# Editing a nanobody against an AraC-type DNA-binding protein

The target is an AraC-type DNA-binding protein from Pedobacter.

Target sequence: MKTEELWFKKPRLNQAGKADLENFMQENFRLNLEVKELALLTGRSLATFKRDFEKTFRTSPKRWIQQRRLEEAFIMIKEQGKRPSEVYDELGFESFSHFSFSFKQYFGTNPSNIQSSRFIPVMLNQNK

Starting nanobody, numbered sequentially along the chain: QVQLQESGGGTVQPGGSLKLSCSAAPEISGSINSMGWFRQAPGQEREFVAGIMWFSGITYYADSVKGRFTISRDNAMNAVYLQMNSVKAEDTAVYYCAAGRRPVAGSREEEYDYWGQGTQVTVSS

Folding the sequences together gives this model.
């Protein structure tokens, strides 16, 4: 991270000079930024950022980002038909091995298995 | 103890609106990666209504409620909501909140780990 010239969704700030964390994180979860850099972009000190983040999301920034990226990966693979090898890099994962392991830990199955008919779609349109 | 607590049930006229709420107890809040709503009418099997992925907020709905019901969540309050609009007589049921430790529970009951006690919704003219 470096400057306001980096691509990211610029946050709207409230009266205290703070961005809405939910909106900011949903717009920027793909960026590989340090927690300190995220804090700065939201108008917060590191300490204030960690405190506000825990209050808002009930988890750490690192865990939130990973889980959010994994949920996006699921949609890209299952709904959009993308290959797991295309998805992990676009979402900011450093390696396919780590992505695949994390995906299995989170969803209980490998990314390749959700392209099969065994995995029930998240976006259901049917009655029983 | 009660791990999920529903509220907001009651009687509503056809075409009306009602909002259901569900709160997760603090001891399970860190384990939740999905939440959803099911319903059961008398003499029928429990059926899926709506679900939400906890981090993305991506939603999914049964066809019978799509366009009329909206699920939402509040991570800070460990809560999920079901806004029921344009209700019909067939929406009469006990509504159950469910929460899962996995984000991909879909419509199958066995994929949810925690269940509320239910709240009655009655649509009557």
């Amino acid at each position: 991270m470096k400057t306001e010239e980096l691509w990211f969704k610029k946050p709207r700030l409230n009266q205290a000079g703070k961005a809405d964390l939910e909106n900011f994180m949903q717009e920027n979860f793909r960026l590989n930024l340090e927690v300190k850099e995220l804090a700065l972009l939201t108008g917060r000190s590191l300490a204030t950022f960690k405190r506000d983040f825990e209050k808002t999301f009930r988890t750490s920034p690192k865990r939130w980002i990973q889980q959010r990226r994994l949920e996006e990966a699921f949609i890209m693979i299952k709904e959009q038909g993308k290959r797991p090898s295309e998805v992990y890099d676009e979402l900011g994962f450093e390696s396919f091995s780590h992505f695949s392991f994390s995906f299995k830990q989170y969803f209980g199955t490998n990314p390749s298995n959700i392209q099969s008919s065994r995995f029930i779609p998240v976006m259901l349109n049917q009655n029983k | 103890q009660v791990q999920l607590q529903e509220s907001g049930g009651g009687t509503v006229q056809p075409g009306g609106s009602l909002k259901l709420s569900c709160s997760a107890a603090p001891e399970i809040s860190g384990s939740i990666n999905s939440m959803g709503w099911f319903r059961q009418a008398p003499g029928q099997e429990r059926e899926f209504v709506a679900g939400i992925m906890w981090f993305s907020g991506i939603t999914y709905y049964a066809d019978s409620v799509k366009g009329r019901f909206t699920i939402s969540r509040d991570n800070a309050m460990n809560a999920v909501y079901l806004q029921m609009n344009s209700v019909k007589a067939e929406d009469t049921a006990v509504y159950y909140c469910a929460a899962g430790r996995r984000p991909v529970a879909g419509s199958r009951e066995e994929e949810y780990d925690y269940w509320g006690q239910g709240t009655q919704v009655t649509v009557s003219s």

All structures and binding outcomes here come from computational prediction rather than measurement.

## 1. Serine to arginine at 56

Problem: What does S56R do in the binder's CDR2 loop?

Solution: Predicted binding is much weaker. Ser56 packs against the target's Arg68 and Glu71, and hydrogen-bonds to Glu71 through both backbone and side chain. With arginine there is no reliable pose. Although it could in principle pair with Glu71, it is probably too long for this spot and brings positive charge close to Arg68. Serine stays.

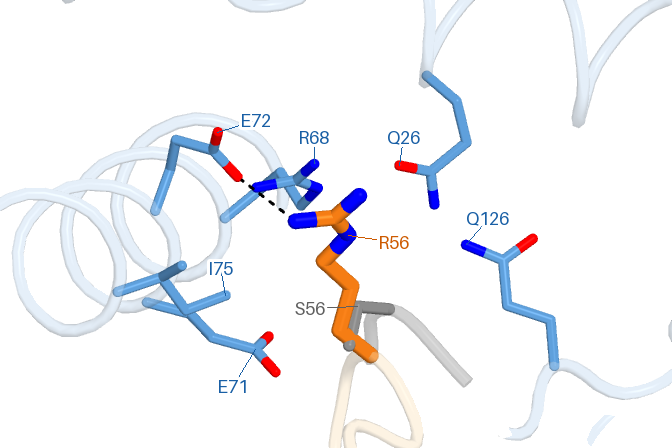
S56R near target Arg68 and Glu71, with the old side chain in gray, the new one in orange and target residues in blue. Here and below, any dashes link polar atoms that lie close in one sampled model; a bond that most other predictions lack is treated as absent in the text.

## 2. Asparagine to leucine at 33

Problem: How does the starting design respond to N33L in CDR1?

Solution: The variant has weaker predicted binding. Both side chains rest against the target's Tyr106, though the pose shifts. The contacts give no clear cause, but leucine lacks asparagine's ability to hydrogen-bond, which may matter beside a tyrosine. The edit is dropped.

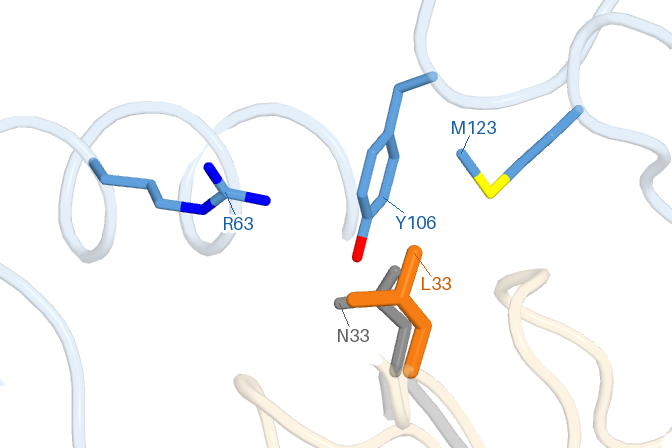
N33L with target Arg63, Tyr106 and Met123.

## 3. Isoleucine to tyrosine at 58

Problem: What happens when I58Y puts an aromatic ring in CDR2?

Solution: Predicted binding is stronger. Isoleucine touches only the target's Ile75, whereas tyrosine keeps that contact and also packs against Glu79 and hydrogen-bonds to it. A ring tipped with a hydroxyl seems well suited to a helical surface with nonpolar and acidic neighbors. The pose also moves, and binder Ser29 gains a hydrogen bond to target Arg58. This becomes the best design so far.

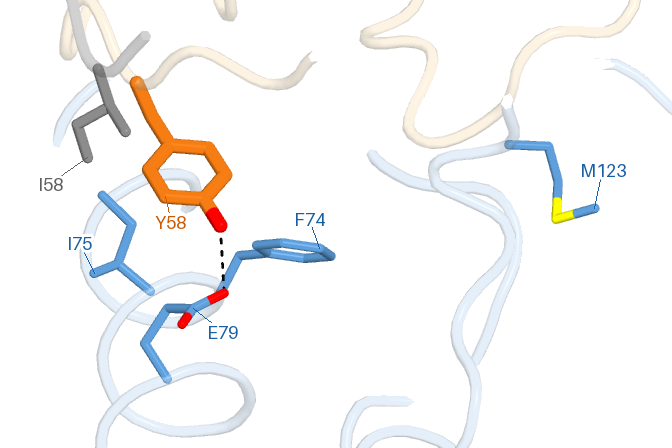
I58Y with target Phe74, Ile75 and Glu79.

## 4. Phenylalanine to glutamine at 55

Problem: With Tyr58 in place, what is the effect of F55Q in CDR2?

Solution: The edit makes predicted binding stronger. Phe55 packs against the target's Trp64, Gln67, Arg68 and Glu71, while its backbone hydrogen-bonds to Gln26 and Glu71. Glutamine keeps the backbone bonds and the packing against Arg68 and Glu71, and now forms hydrogen bonds with Trp64 and Gln67.

Its amide likely satisfies polar groups that a phenyl ring can only cover. The pose shifts and binder Ser29 loses its bond to target Arg58, but F55Q joins I58Y in the best design so far.

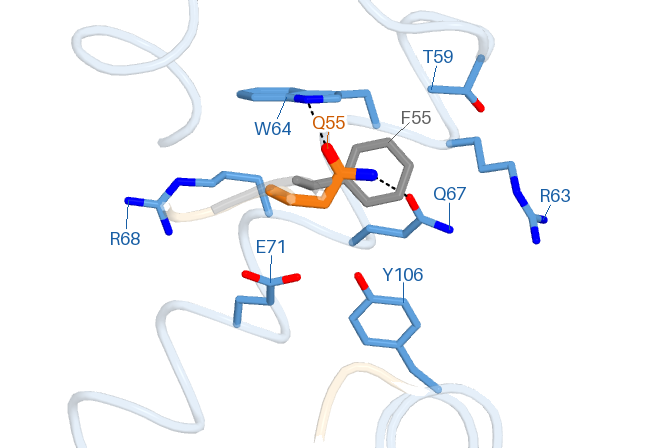
F55Q with target Trp64, Gln67, Arg68 and Glu71.

## 5. Serine to leucine at 107

Problem: Does S107L in the binder's CDR3 make a difference?

Solution: Predicted binding is about the same. Ser107 has no consistent partner in the best design so far, and leucine reaches the target's Phe119. The pairing is chemically reasonable, but an added nonpolar contact need not bring a gain. Serine is retained.

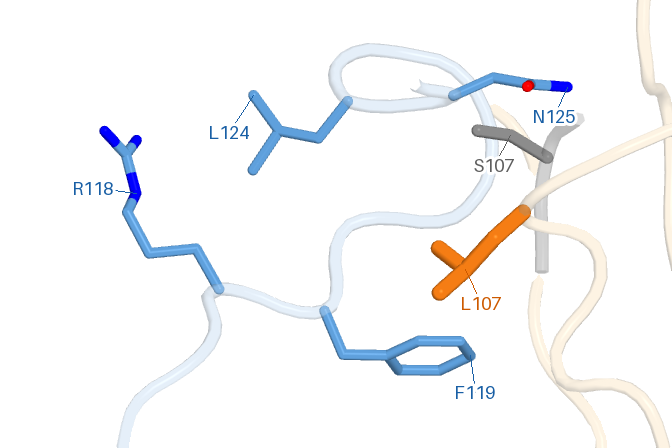
S107L with target Arg118, Phe119 and Leu124.

## 6. Proline to asparagine at 103

Problem: How does P103N, a polar substitution in CDR3, fare?

Solution: It gives weaker predicted binding. Pro103 lies against the target's Tyr106 and Phe107, while asparagine makes no lasting contact. In the shifted pose, binder Val104 takes up packing against Tyr106, and the salt bridge from binder Arg73 to target Glu22 is lost. A polar amide is probably a poor match for the two aromatic rings. Proline stays.

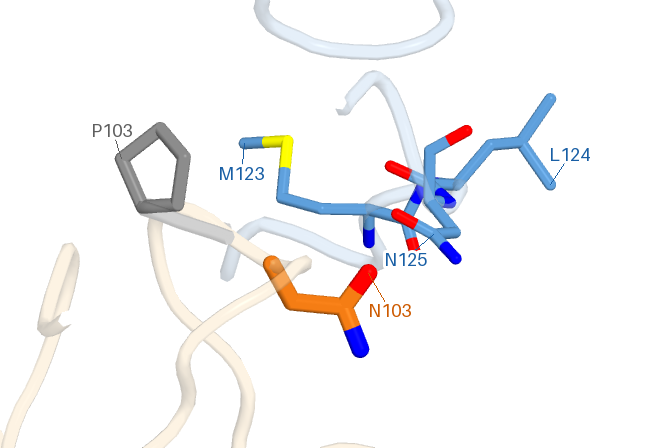
P103N with target Met123, Leu124 and Asn125, the old binder overlaid on the new pose.

## 7. Valine to isoleucine at 104

Problem: What comes of lengthening a CDR3 side chain by one carbon with V104I?

Solution: There is little change in predicted binding. The pose moves, but neither residue holds a steady contact with the target, so the extra carbon apparently has nothing to pack against. The edit is not carried forward.

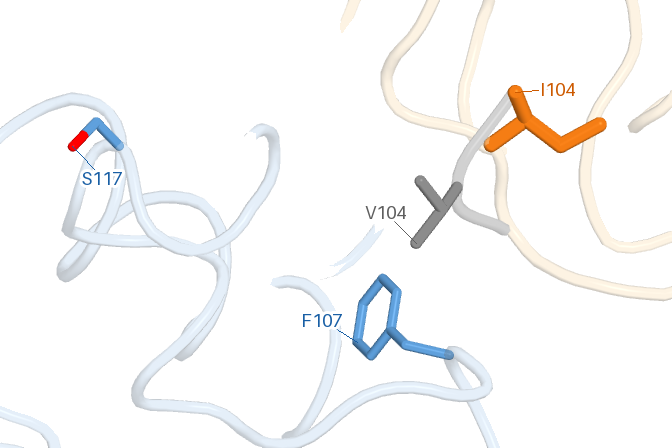
V104I with target Phe107 and Ser117.

## 8. Proline to alanine at 103

Problem: What does P103A do at this CDR3 position?

Solution: Predicted binding stays roughly level. Like proline, alanine packs against the target's Tyr106 and Phe107. It also has the backbone NH that proline lacks, and in the adjusted pose its backbone hydrogen-bonds to that of Tyr106. A small nonpolar residue seems sufficient, though the new bond yields no net advantage. The best design so far keeps Pro103.

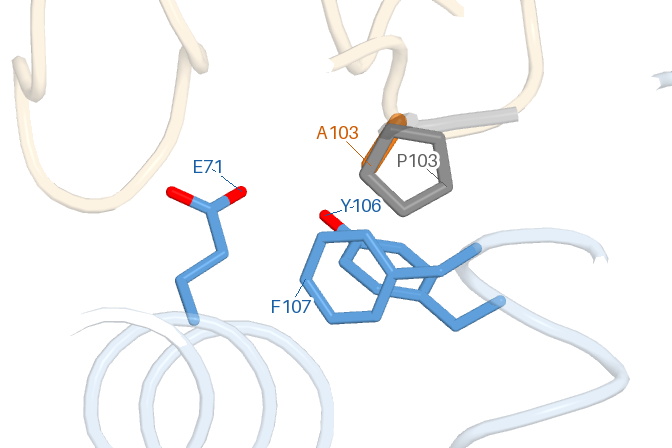
P103A with target Glu71, Tyr106 and Phe107.

## 9. Glycine to tyrosine at 106

Problem: How does the binder's CDR3 respond to G106Y?

Solution: The variant is essentially unchanged in predicted binding. Glycine only grazes the target's Phe119, and the new tyrosine packs against it as the pose shifts. Together with S107L, this suggests that Phe119 offers little to gain. Glycine remains.

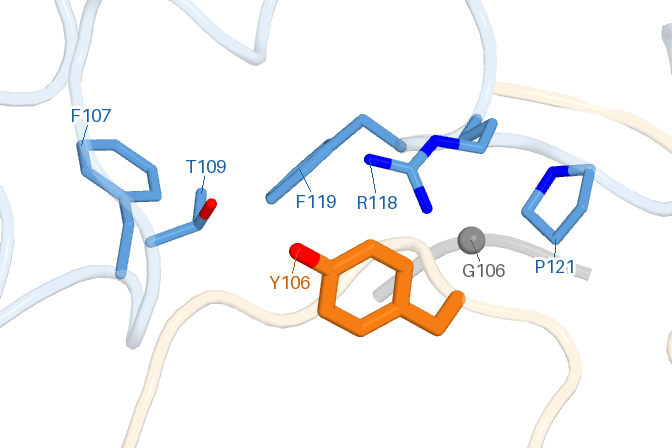
G106Y with target Phe107, Arg118 and Phe119.

## 10. Tyrosine to asparagine at 58

Problem: What follows when Y58N swaps the CDR2 ring for a short amide?

Solution: Much weaker binding is predicted. In the best design so far, Tyr58 packs against the target's Phe74, Ile75 and Glu79 and hydrogen-bonds to Glu79. The asparagine variant has no dependable pose. It presumably lacks both tyrosine's reach and the nonpolar surface that even the original isoleucine supplies. Tyrosine is kept.

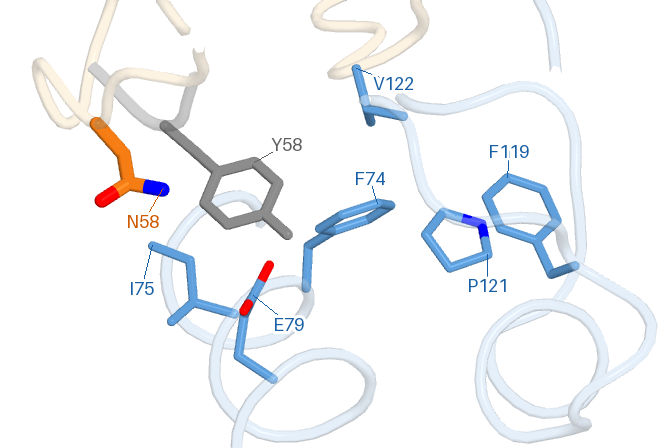
Y58N with target Phe74, Ile75 and Glu79.

## 11. Threonine to leucine at 59

Problem: What is the effect of T59L, next door in CDR2?

Solution: Predicted binding comes out weaker. Neither threonine nor leucine touches the target consistently, so the contacts do not explain the loss. Thr59 stays.

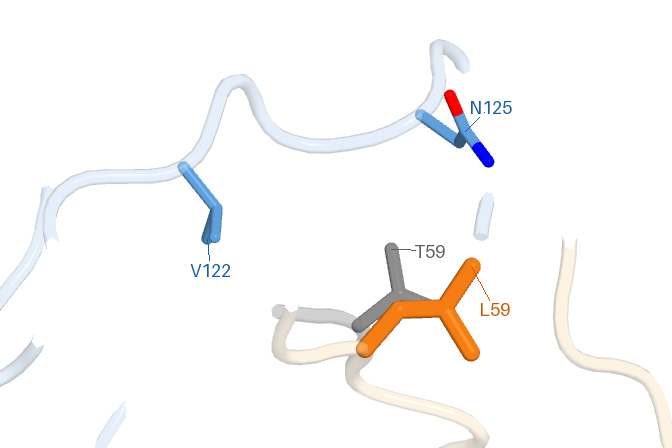
T59L with target Val122 and Asn125.

## 12. Threonine to phenylalanine at 59

Problem: How does T59F fare at the same binder position?

Solution: It leaves predicted binding about where it was. The pose shifts, but phenylalanine, like threonine, finds no steady partner on the target. Since this larger nonpolar residue is tolerated, neither bulk nor loss of the hydroxyl alone accounts for the leucine result. The edit is set aside.

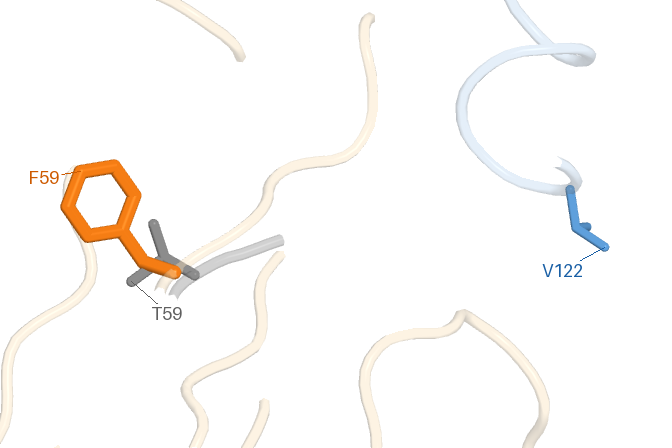
T59F with target Val122.

## 13. Alanine to isoleucine at 105

Problem: What happens when A105I enlarges a nonpolar side chain in CDR3?

Solution: Stronger binding is predicted. Ala105 makes no regular contact, but with a shift in pose isoleucine packs against the target's Phe74 and Phe107. These helical residues already meet binder Met53, so the longer, branched side chain probably fills out an existing hydrophobic cluster. The best design so far now carries I58Y, F55Q and A105I.

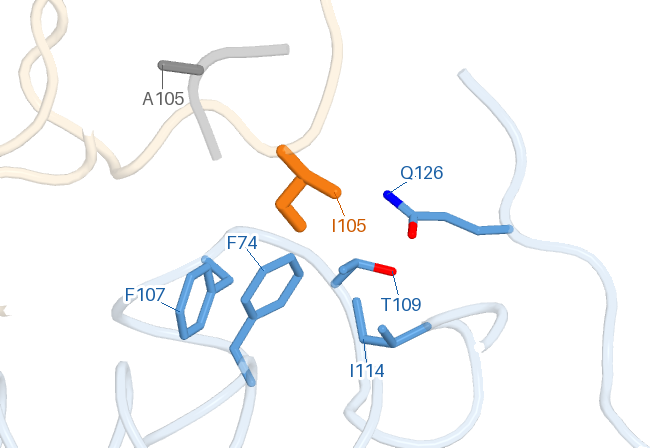
A105I with target Phe74, Phe107, Thr109 and Ile114, the old binder overlaid on the new pose.

## 14. Tyrosine to histidine at 58

Problem: What does Y58H, an exchange of one ring for another, do in CDR2?

Solution: Predicted binding is weaker. Histidine preserves tyrosine's packing against the target's Ile75 and Glu79, along with the hydrogen bond to Glu79, but the pose shifts and contact with Phe74 is lost. The hydrogen bond therefore seems to be only part of tyrosine's value, with its larger, less polar ring also contributing. Tyr58 remains.

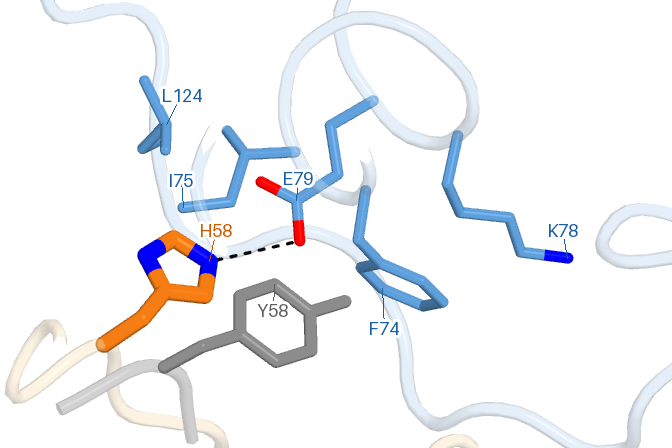
Y58H with target Phe74, Ile75, Lys78 and Glu79.

## 15. Proline to isoleucine at 103

Problem: With Ile105 now in CDR3, how does P103I fare?

Solution: This variant's predicted binding is much weaker. Isoleucine keeps proline's packing against the target's Tyr106 and Phe107 and adds a backbone hydrogen bond to Tyr106, just as alanine does, so the contacts alone do not explain the drop. The pose shifts, and the branched side chain may be too bulky for a site that accepts proline and alanine. The edit is dropped.

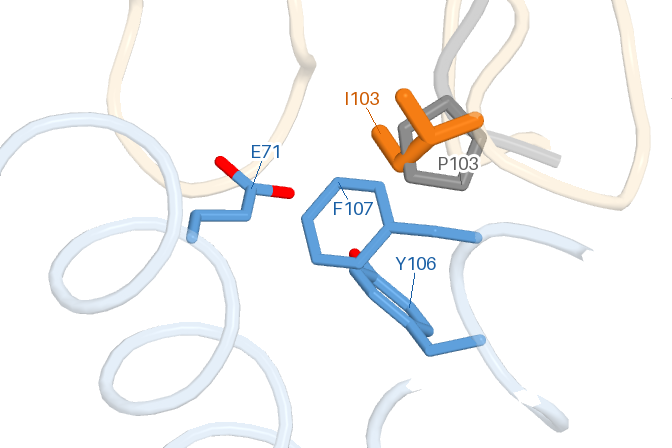
P103I with target Glu71, Tyr106 and Phe107.

## 16. Arginine to glycine at 102

Problem: What comes of removing a CDR3 side chain with R102G?

Solution: Predicted binding becomes much weaker. Arg102 packs against Gly108 in a target loop, whereas glycine merely brushes the target's Tyr106. The pose moves, and binder Asn33 loses a hydrogen bond it makes to Tyr106 in the best design so far. Besides removing a contact, glycine may leave CDR3 too flexible. Arginine stays.

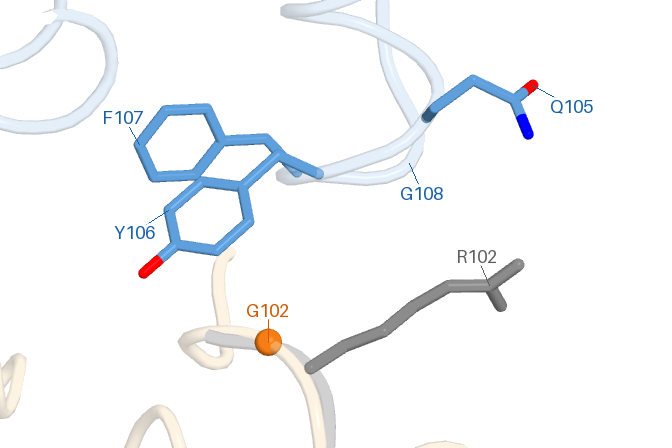
R102G with target Gln105, Tyr106, Phe107 and Gly108.

## What this target wants from a binder

The best design overall combines F55Q, I58Y and A105I. Its predicted binding is much stronger than the starting nanobody's, and its interface is modelled with confidence.

Final sequence: QVQLQESGGGTVQPGGSLKLSCSAAPEISGSINSMGWFRQAPGQEREFVAGIMWQSGYTYYADSVKGRFTISRDNAMNAVYLQMNSVKAEDTAVYYCAAGRRPVIGSREEEYDYWGQGTQVTVSS

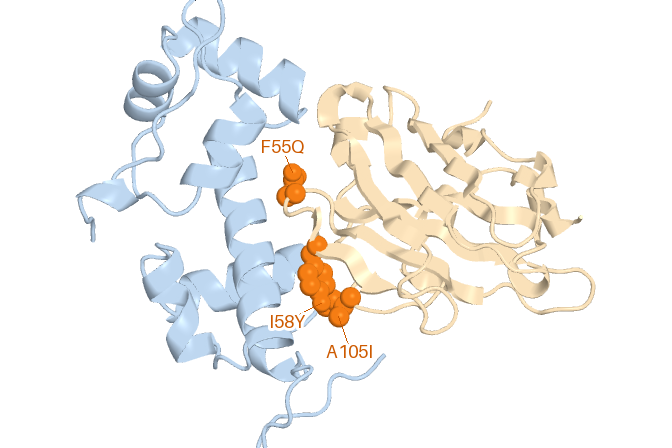
The whole final complex, with the target in pale blue, the binder in pale orange and side chains that differ from the start as orange spheres.

In CDR2, the predictions favor hydrogen bonding where the target is polar: glutamine at 55 for target Trp64 and Gln67, and a small serine at 56 for Glu71. At 58 they favor tyrosine, which covers target Phe74 and Ile75 while bonding to Glu79.

Against the target's Phe74, Tyr106 and Phe107, they favor nonpolar side chains of suitable size: isoleucine at binder position 105 and proline or alanine at 103, alongside the untested Met53. Binder Asn33 and Arg102 are worth keeping for their contacts with target Tyr106 and Gly108. The framework adds modelled polar links, also untested, from Arg73 and Asn75 to target Glu22 and from Asn78 to target Arg58.

The predictions disfavor arginine at binder position 56, asparagine or histidine at 58, asparagine or isoleucine at 103, glycine at 102, and leucine at 33 or 59. Extra bulk at 104, 106 or 107 brings no predicted gain, while at 105 it does, likely because it extends the packing around the target's Phe74 and Phe107.